ArsR-type domains belong to a well-known family of DNA-binding regulators, and the one here, the HTH arsR-type domain-containing protein, poses a mostly greasy problem. The site is lined with leucines, valines and alanines from its helices and a nearby loop, with a few polar or charged groups around them. A binder needs oily side chains that fit this surface, and polar ones only where they find a partner. All the structures and binding effects described here are computed predictions, and nothing was measured.

Target sequence: MKLATEEFDRISKALADPQRREILQKLVAKRMNCSDVHAMFNVSQPTVSHHLKELAIAGILDKEKQGQFCFYQVKAEVLSAYVTELQRRLGLEPLAVVPTLSRARTRV

Starting binder sequence: SNLIELIQIIFDTFYILMKKGGGNKAELKARMAEFIAAIEKAAEKENDEELTKEVKKLLKDFRDYLKD

Backbone model:
Amino acid sequence: MKLATEEFDRISKALADPQRREILQKLVAKRMNCSDVHAMFNVSQPTVSHHLKELAIAGILDKEKQGQFCFYQVKAEVLSAYVTELQRRLGLEPLAVVPTLSRARTRV
Amino acid sequence: SNLIELIQIIFDTFYILMKKGGGNKAELKARMAEFIAAIEKAAEKENDEELTKEVKKLLKDFRDYLKD
């Protein structure tokens, strides 16, 4: 998955808030509804719902309905694409283990 | 500072990816190490002793995580 500049910026903005990063850390442990997330953080339900909405808008979360409750899961492919694009912008390359390793052996 | 916030975002994102699973953990750890090295170089070039101390403190936590 390759990120456009606007997608990268939306994800960056969503991840800038440490509360939203903490919510994501809890969500990767298991699938949780909004009440479960609220119970883990000592904050109001509207505040948690706002953070979850911001994460969903950024494309980081999938939201599903199950009866009267919604539940969330983290989209790892979006975060992986974010890290890949961040790495590219910082001038960091993946390890040259795959296609260019044999070239390293043939230099003079 | 912006560097400290960037470091925290990067670390938290890698932690999330490691915990979510479904990917190659060895590859993720290698990418984390590349970011650590780049951040250390950037902090040293700033010639700011306070910033360098803060960065080293944050990177120690990240390195300890990689040893897991």
């Amino acid at each position: 998955m390759k990120l456009a500049t606007e997608e990268f910026d939306r994800i960056s903005k969503a991840l800038a808030d440490p509360q939203r990063r903490e919510i994501l850390q809890k969500l990767v442990a298991k699938r949780m509804n909004c009440s479960d997330v609220h119970a883990m953080f000592n904050v109001s339900q509207p505040t948690v719902s706002h953070h979850l909405k911001e994460l969903a808008i950024a494309g980081i979360l999938d939201k599903e309905k199950q009866g009267q409750f919604c539940f969330y899961q983290v989209k790892a492919e979006v975060l992986s694409a974010y890290v890949t694009e961040l790495q590219r912008r910082l001038g960091l390359e993946p390890l040259a283990v795959v296609p260019t390793l044999s070239r390293a052996r043939t230099r003079v | 500072s912006n560097l400290i916030e960037l470091i925290q975002i990067i670390f938290d994102t890698f932690y999330i990816l490691m915990k979510k699973g479904g990917g190659n953990k060895a590859e993720l750890k290698a990418r984390m190490a590349e970011f650590i090295a780049a951040i250390e170089k950037a902090a040293e070039k700033e010639n700011d002793e306070e910033l360098t101390k803060e960065v080293k403190k944050l990177l120690k936590d990240f390195r300890d995580y990689l040893k897991d």

The binder is a 68-residue minibinder. Its first helix does most of the work: Leu6 and Ile10 lie against the target's Leu86, Thr13 and Leu17 against the target's Leu79, and Asp12 forms a salt bridge with the target's Arg21. The second helix adds Phe35, which rests on target residues Val83, Leu86, Gln87 and Leu90. Each mutant below is compared with the reference, meaning the best design up to that point.

### Mutant 1: positions 6, 10, 21 and 55

Should leucine 6 to aspartate, isoleucine 10 to leucine, glycine 21 to alanine and valine 55 to isoleucine be adopted together, the target is predicted to be held more tightly. This mutant became the new reference. In helix 1, Asp6 still touched the target's Leu86 and added Leu90, while Leu10 widened its contact from Leu86 to Val83, Leu86 and Gln87. That broader greasy contact may have helped. Positions 21 and 55 had no steady target contact before or after. The whole pose also shifted, costing hydrogen bonds from the binder's Arg31 and Glu34, so no single swap can take the credit.

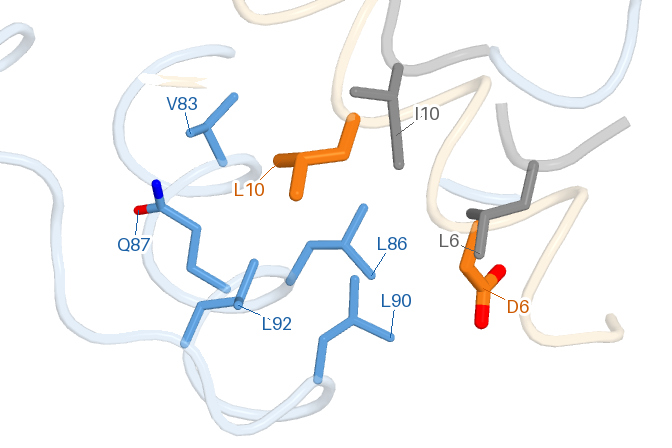
Leucine 6 to aspartate and isoleucine 10 to leucine, with the old side chains in gray, the new ones in orange and target residues including Val83, Leu86, Gln87 and Leu90 in blue. Here and below, any dashes link polar atoms that lie close in one sampled model; the description keeps to bonds found in a majority of the models.

### Mutant 2: positions 8 and 10

The predicted outcome of glutamine 8 to asparagine with leucine 10 to phenylalanine is a large loss of binding to the target. The reference stayed. Both positions are in helix 1. Asn8 made the same faint contact with the target's Arg21 as Gln8 had, and Phe10 met the same three residues as Leu10: Val83, Leu86 and Gln87. Elsewhere, Asp6 lost the target's Leu90 and the binder's Tyr65 lost a hydrogen bond to the target's Gln25. The bulkier aromatic ring may simply fit less well than leucine, but the contacts alone don't account for so large a drop.

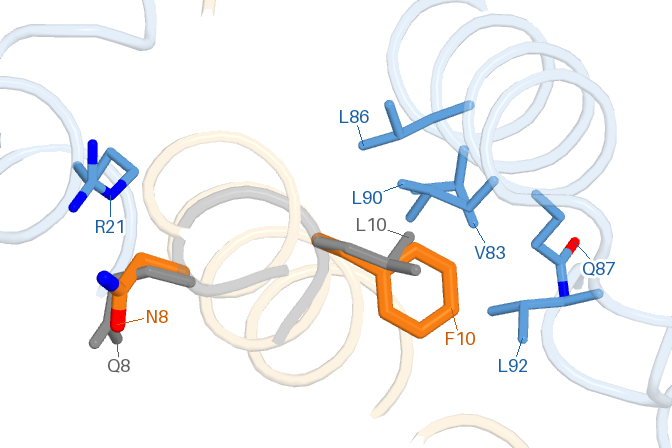
Leucine 10 to phenylalanine and glutamine 8 to asparagine, near target residues Arg21, Val83, Leu86 and Gln87.

### Mutant 3: positions 6, 13, 14 and 34

Swap in aspartate 6 to glycine, threonine 13 to valine, phenylalanine 14 to valine and glutamate 34 to aspartate, and the binder is predicted to end up binding about as well as the reference, which was kept. Gly6, with no side chain, only brushed the target's Leu86 and Leu90. Val13 held on to the target's Leu79 and Val83, as threonine had. Val14 kept Val97 but exchanged Leu95 for Val83. Position 34, in helix 2, had no steady contact either way. Valine's greasy character probably suits positions 13 and 14 well enough, though gains and losses within the set could be cancelling out.

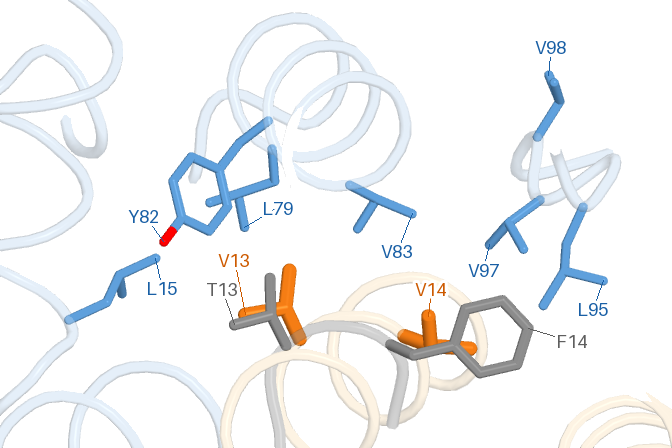
Threonine 13 to valine and phenylalanine 14 to valine, near target residues Leu79, Val83, Leu95 and Val97.

### Mutant 4: positions 8, 17, 20 and 34

Quick pass on glutamine 8 to aspartate, leucine 17 to isoleucine, lysine 20 to arginine and glutamate 34 to lysine: the set is predicted to hurt binding. The reference stayed. Asp8 gained a salt bridge with the target's Arg21, yet the mutant still lost ground. Asp12 already pairs with that arginine, so a second negative charge may add little. Ile17 kept the target's Leu79 and Val83 and picked up Val97, but gave up Ala76 and Ser80. Arg20 lay on Val28 and Ala76 just as lysine had, and position 34 still had no steady partner.

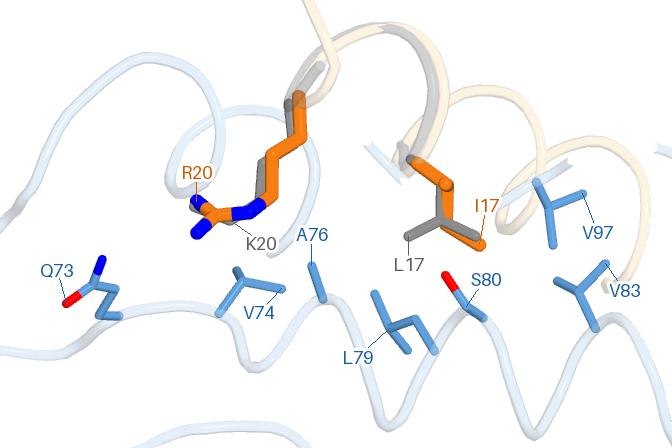
Leucine 17 to isoleucine and lysine 20 to arginine, near target residues Ala76, Leu79, Ser80, Val83 and Val97.

### Mutant 5: positions 6 and 10

For the binder in complex with the target, the variant combining aspartate 6 to glutamine with leucine 10 to asparagine is predicted to be a strongly affinity-reducing change. It was not carried forward. Gln6 still lay against the target's Leu86 and Leu90. Asn10 kept Leu86 but lost Val83 and Gln87, and Tyr65's hydrogen bond to the target's Gln25 disappeared too. A likely reason is that asparagine puts a polar group where leucine had offered a greasy one.

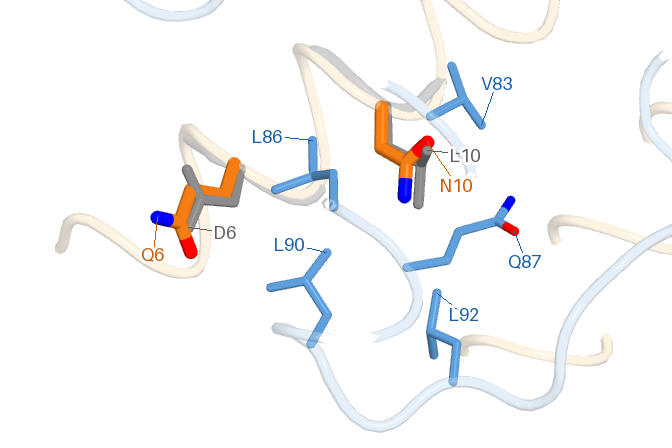
Leucine 10 to asparagine and aspartate 6 to glutamine, near target residues Val83, Leu86, Gln87 and Leu90.

### Mutant 6: positions 12, 17, 19 and 21

Should aspartate 12 to tyrosine, leucine 17 to asparagine, lysine 19 to tryptophan and alanine 21 to leucine be adopted, the target is predicted to be held far more weakly. The reference stayed. There, Asp12 bridged to the target's Arg21, Leu17 covered Ala76, Leu79, Ser80 and Val83, Lys19 grazed Val28, and Ala21 had no steady contact. The mutant gave no trustworthy model of the complex, so its new contacts are unknown. Tyrosine cannot replace aspartate's negative charge opposite Arg21, which may be part of the problem.

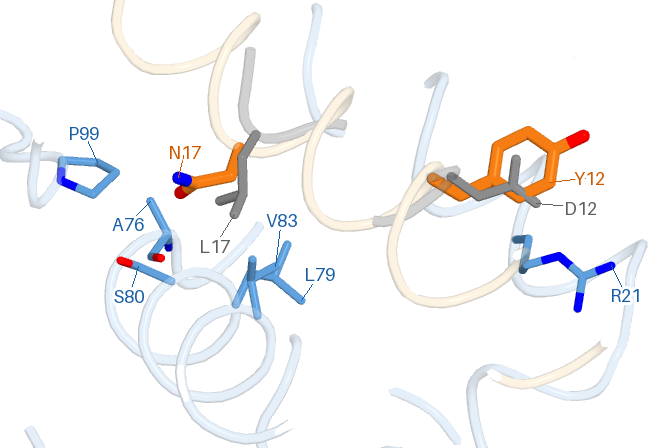
Leucine 17 to asparagine and aspartate 12 to tyrosine, near target residues Arg21, Ala76, Leu79, Ser80 and Val83.

### Mutant 7: positions 9, 20, 21 and 31

The predicted outcome of isoleucine 9 to serine, lysine 20 to tryptophan, alanine 21 to methionine and arginine 31 to tryptophan is a large loss of binding to the target. The reference stayed. In it, Ile9 lay on the target's Leu15 and Arg21, Lys20 lay along Val28 and Ala76, and Arg31, in helix 2, just reached Val97. Ala21 was not in steady contact. The mutant's own pose was too uncertain to read. Serine is smaller and more polar than isoleucine, so it probably gives Leu15 less to hold.

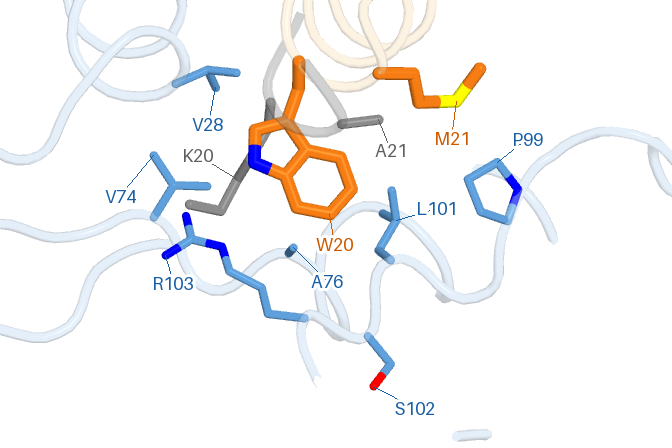
Lysine 20 to tryptophan and alanine 21 to methionine, near target residues Val28, Val74, Ala76 and Pro99.

### Mutant 8: positions 16, 17, 34 and 42

Swap in isoleucine 16 to valine, leucine 17 to arginine, glutamate 34 to leucine and alanine 42 to histidine, and the binder is predicted to end up a much weaker one. The reference stayed. Its Ile16 sat on the target's Leu24, Gln25 and Val28, and its Leu17 on Ala76, Leu79, Ser80 and Val83. In helix 2, Glu34 had no steady contact and Ala42 only skimmed Leu92. Again the mutant's arrangement could not be modelled reliably. Arginine's positive charge is likely to be unwelcome in the mainly greasy patch that held Leu17.

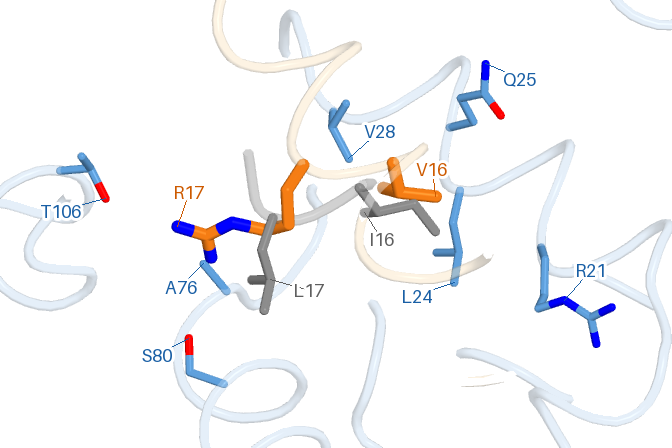
Isoleucine 16 to valine and leucine 17 to arginine, with the variant laid onto the earlier design's pose, near target residues Leu24, Gln25, Val28, Ala76 and Ser80.

### Mutant 9: positions 17 and 23

Quick pass on leucine 17 to valine with glycine 23 to alanine: the pair is predicted to help binding. This mutant became the new reference. Val17 kept the target's Leu79 and Ser80, let go of Ala76 and Val83, and gained Val97. Nearby, Phe14 now reached the target's Val83, and Lys20 gained a hydrogen bond to the target's Gln73. The smaller valine may have left room for Phe14. Position 23, in the loop after helix 1, touched nothing steadily before or after, but its share in the gain can't be ruled out.

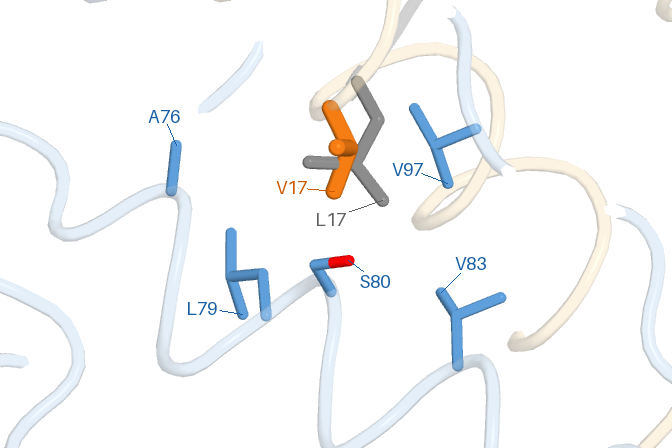
Leucine 17 to valine, near target residues Ala76, Leu79, Ser80, Val83 and Val97.

### Mutant 10: positions 3, 8, 34 and 42

For the binder in complex with the target, the variant with leucine 3 to isoleucine, glutamine 8 to arginine, glutamate 34 to phenylalanine and alanine 42 to glycine is predicted to be an affinity-reducing change. The reference stayed. Ile3 firmed up a faint contact with the target's Leu90, and Phe34 did the same with Leu95. Gly42 lost its light touch on Leu92, and Phe14 came away from Val83. Arg8 stayed near the target's Arg21, where two positive charges would tend to repel, a possible reason for the loss.

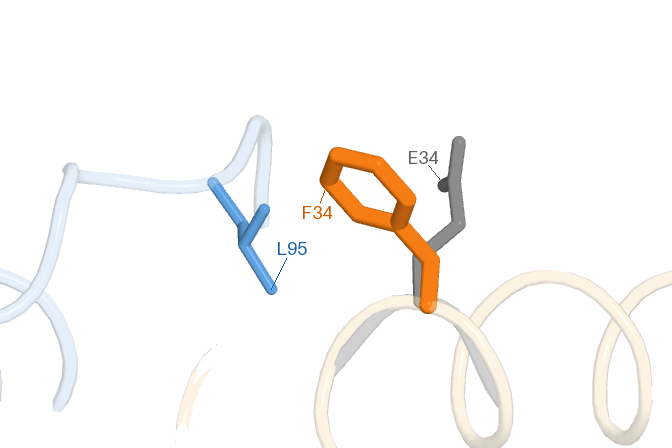
Glutamate 34 to phenylalanine, near target residue Leu95.

### Mutant 11: positions 13, 19, 34 and 39

Should threonine 13 to alanine, lysine 19 to tyrosine, glutamate 34 to leucine and isoleucine 39 to tyrosine be adopted, the target is predicted to be held far more weakly. The reference stayed. Three of the newcomers gained contacts: Tyr19 on the target's Val28 and Ala29, Leu34 on Leu95, and Tyr39 on Leu90 and Leu92. Ala13, however, lost Leu79 and barely met Val83, probably because it is smaller than threonine. Phe14 also left Val83, and hydrogen bonds from Lys20 to the target's Gln73 and from Arg31 to the backbone of Ala96 were lost.

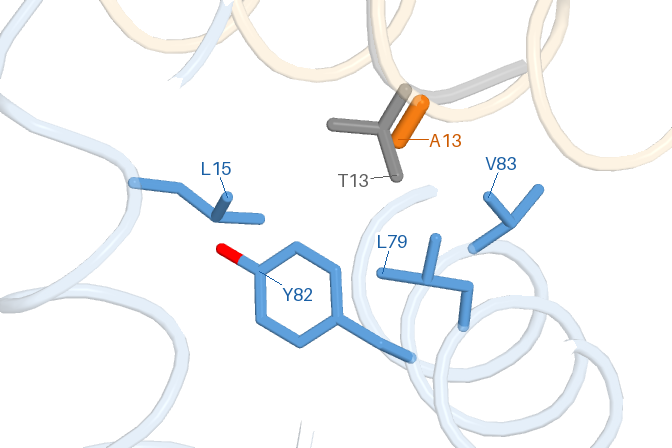
Threonine 13 to alanine, near target residues Leu15, Leu79, Tyr82 and Val83.

### Mutant 12: positions 8, 19, 34 and 35

The predicted outcome of glutamine 8 to serine, lysine 19 to isoleucine, glutamate 34 to lysine and phenylalanine 35 to leucine is a gain in binding to the target. This mutant became the new reference. Ile19 lay on the target's Val28, as lysine had, and Lys34 settled against Leu95, which glutamate had only grazed. Ser8 stayed at the fringe of Arg21, and Leu35 made light contact with Gln87 and Leu95. Ile9 gained Tyr82, while Lys20 lost its bond to Gln73. Isoleucine's greasy side chain is a natural match for Val28, but the four swaps can't be separated.

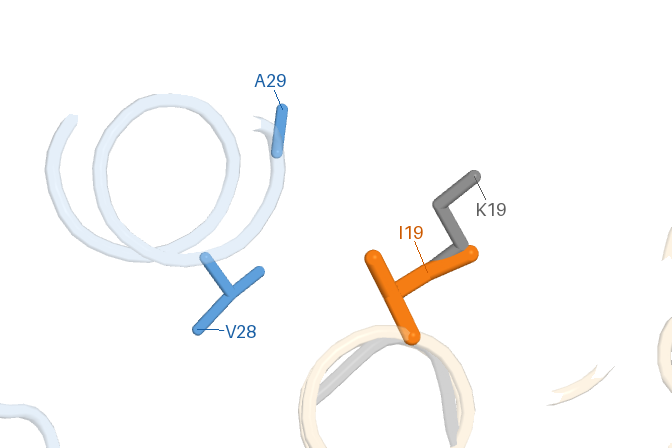
Lysine 19 to isoleucine, near target residues Val28 and Ala29.

### Mutant 13: positions 38 and 42

Swap in alanine 38 to leucine and alanine 42 to glycine, and the binder is predicted to end up binding about as well as the reference, which was kept. Both positions are in helix 2, where each alanine had only skimmed the target's Leu92. The larger Leu38 reached Glu93 and Leu95, while Gly42 touched nothing steadily. The added contact may have been offset by the lost one, or neither may matter much.

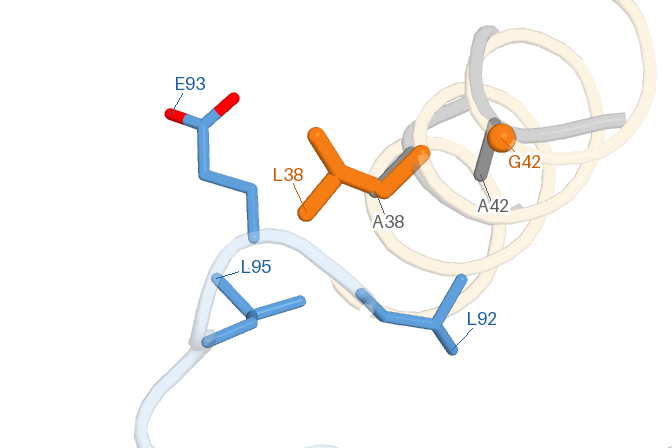
Alanine 38 to leucine and alanine 42 to glycine, near target residues Leu92, Glu93 and Leu95.

### Mutant 14: positions 10 and 35

Quick pass on leucine 10 to valine with leucine 35 to proline: the pair is predicted to hurt binding badly. The reference stayed. Val10 kept the target's Leu86 and Gln87, and Pro35 even firmed up the contact with Leu95. Meanwhile Phe14 lost Val83 and Lys34 lost Leu95. Proline generally fits poorly inside a helix, so damage to helix 2 is a plausible cause, though the smaller Val10 may share the blame.

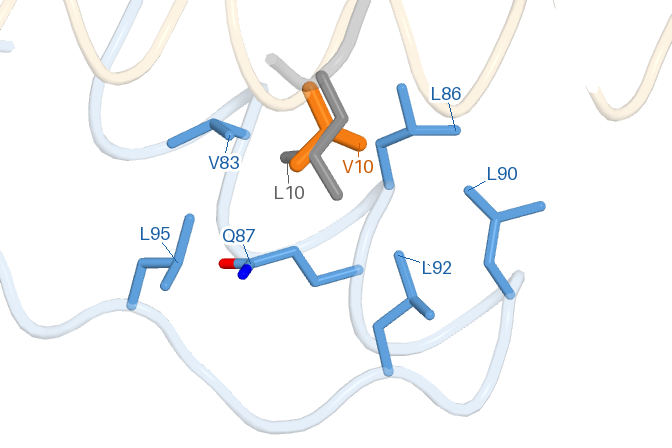
Leucine 10 to valine, near target residues Val83, Leu86, Gln87 and Leu90.

### Mutant 15: positions 5 and 18

For the binder in complex with the target, the variant with glutamate 5 to glutamine and methionine 18 to leucine is predicted to be an affinity-neutral change. The reference stayed. Gln5 brushed the target's Ala16 just as glutamate had, and Leu18 lay on Val97 just as methionine had. Leucine and methionine are both greasy and similar in size, which probably explains why the contact survived.

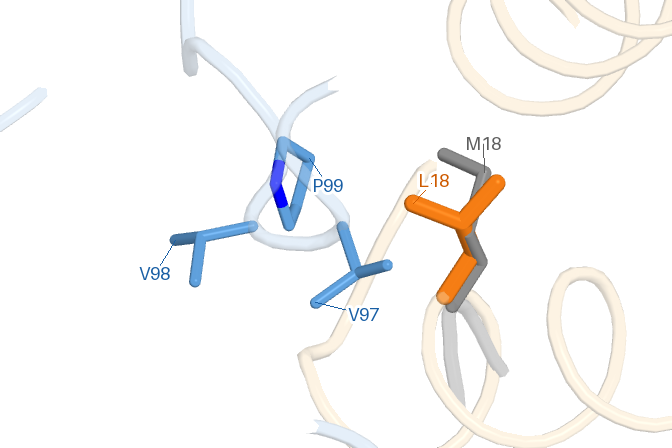
Methionine 18 to leucine, near target residues Val97, Val98 and Pro99.

### Mutant 16: positions 3, 9, 17 and 18

Should leucine 3 to threonine, isoleucine 9 to glutamate, valine 17 to threonine and methionine 18 to glutamine be adopted, the target is predicted to be held far more weakly. The reference stayed. It had Leu3 close to the target's Leu90, Ile9 on Leu15 and Tyr82, Val17 on Leu79, Ser80 and Val97, and Met18 on Val97. No dependable pose came out for the mutant. All four swaps made greasy positions more polar, which probably suits this surface poorly.

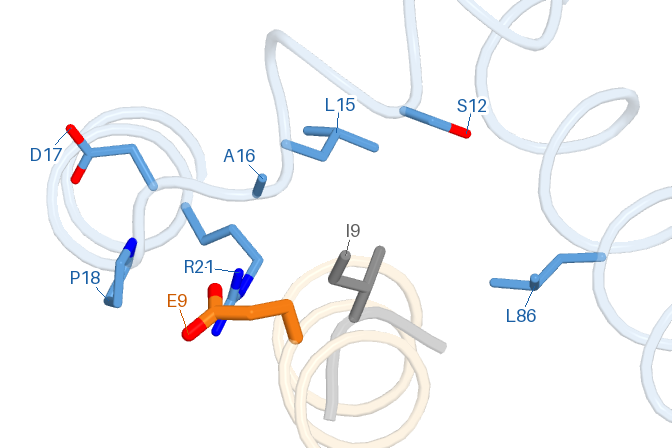
Isoleucine 9 to glutamate, with the variant laid onto the earlier design's pose, near target residues Leu15, Ala16, Arg21 and Leu86.

### Mutant 17: positions 9, 16, 20 and 31

The predicted outcome of isoleucine 9 to valine, isoleucine 16 to threonine, lysine 20 to arginine and arginine 31 to phenylalanine is a large loss of binding to the target. The reference stayed. Val9 kept the target's Leu15 and Tyr82, but Thr16 held only Gln25, having lost Leu24 and Val28. Phe31 lay on Val83, Val97, Val98 and Pro99, yet gave up arginine's hydrogen bond to the backbone of Ala96, which phenylalanine's side chain can't make. The pose moved as well, and Asp12 no longer lay against Arg21.

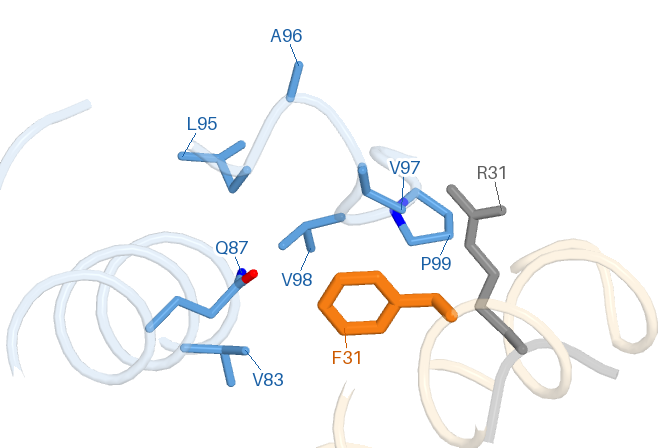
Arginine 31 to phenylalanine, near target residues Val83, Ala96, Val97, Val98 and Pro99.

### Mutant 18: positions 14 and 20

Swap in phenylalanine 14 to tyrosine and lysine 20 to alanine, and the binder is predicted to end up binding about as well as the reference, which was kept. Tyr14 stayed on the target's Val83 and Leu95 and lost Val97, but its side chain gained a hydrogen bond to the backbone of Ala96. The much smaller Ala20 only grazed Val28 and Ala76. Tyrosine keeps the aromatic ring and adds a polar group, so its gain may have balanced its loss.

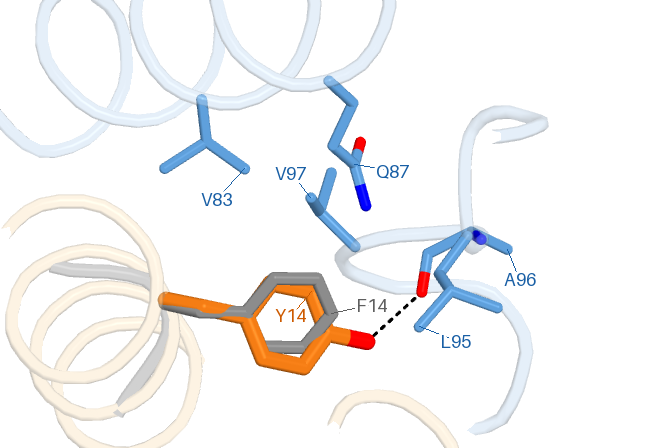
Phenylalanine 14 to tyrosine, near target residues Val83, Leu95, Ala96 and Val97.

### Mutant 19: positions 5 and 14

Quick pass on glutamate 5 to aspartate with phenylalanine 14 to arginine: the pair is predicted to be binding-neutral. The reference stayed. Asp5 lost its faint touch on the target's Ala16. Arg14 kept Val83 and Leu95, gave up Val97, and formed hydrogen bonds to Gln87 and to the backbone of Ala96. Those polar partners may be what makes a charged side chain tolerable here.

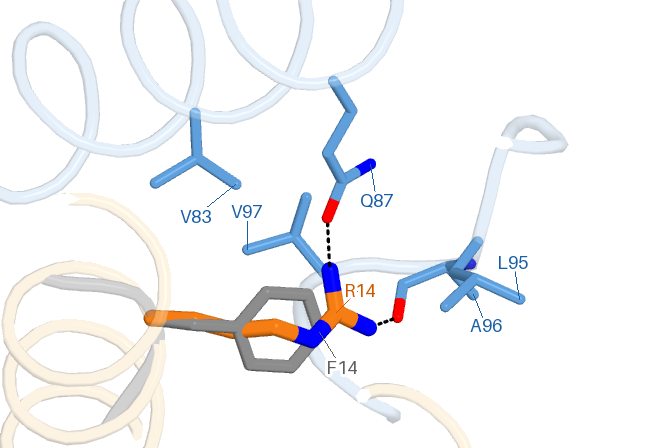
Phenylalanine 14 to arginine, near target residues Val83, Gln87, Leu95, Ala96 and Val97.

### The final design

The best design overall was mutant 12, predicted to bind far better than the starting binder. It carries ten changes: Asp6, Ser8, Leu10, Val17, Ile19, Ala21, Ala23, Lys34, Leu35 and Ile55.

Final binder sequence: SNLIEDISILFDTFYIVMIKAGANKAELKARMAKLIAAIEKAAEKENDEELTKEIKKLLKDFRDYLKD

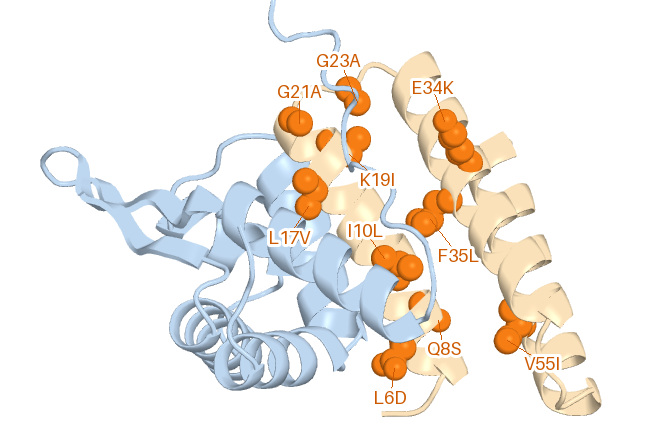
The whole final complex, with the target in pale blue, the binder in pale orange and the side chains that differ from the start as orange spheres.

### What this target wants from a binder

The predictions favor a greasy first helix with a few well-placed polar groups. Every mutant combined at least two swaps, so these lessons are leanings rather than proofs.

Position 10 is the most consistent: leucine was in the first improved mutant, and phenylalanine, asparagine and valine each came with a large predicted loss. Position 17 favors valine. Isoleucine appeared in a weaker mutant, and asparagine, arginine and threonine in much weaker ones. Positions 9 and 16 look best as isoleucine, against the target's Leu15 and Tyr82 and its Leu24, Gln25 and Val28. Position 18 accepts methionine or leucine, and position 19 did well with isoleucine on Val28.

Among the polar positions, Asp12 is worth keeping for its salt bridge to Arg21, and Arg31 for its bond to the backbone of Ala96. Adding a second acid at position 8 brought no visible benefit. Position 13 tolerated valine, but alanine there came with a large loss. Position 14 is the flexible one, where valine, tyrosine and arginine all appeared in mutants that held level.

What to avoid, then, is polar or charged side chains at positions 9, 10 and 17, proline in helix 2, and trust in contact counting alone: several mutants gained contacts and were still predicted to bind worse.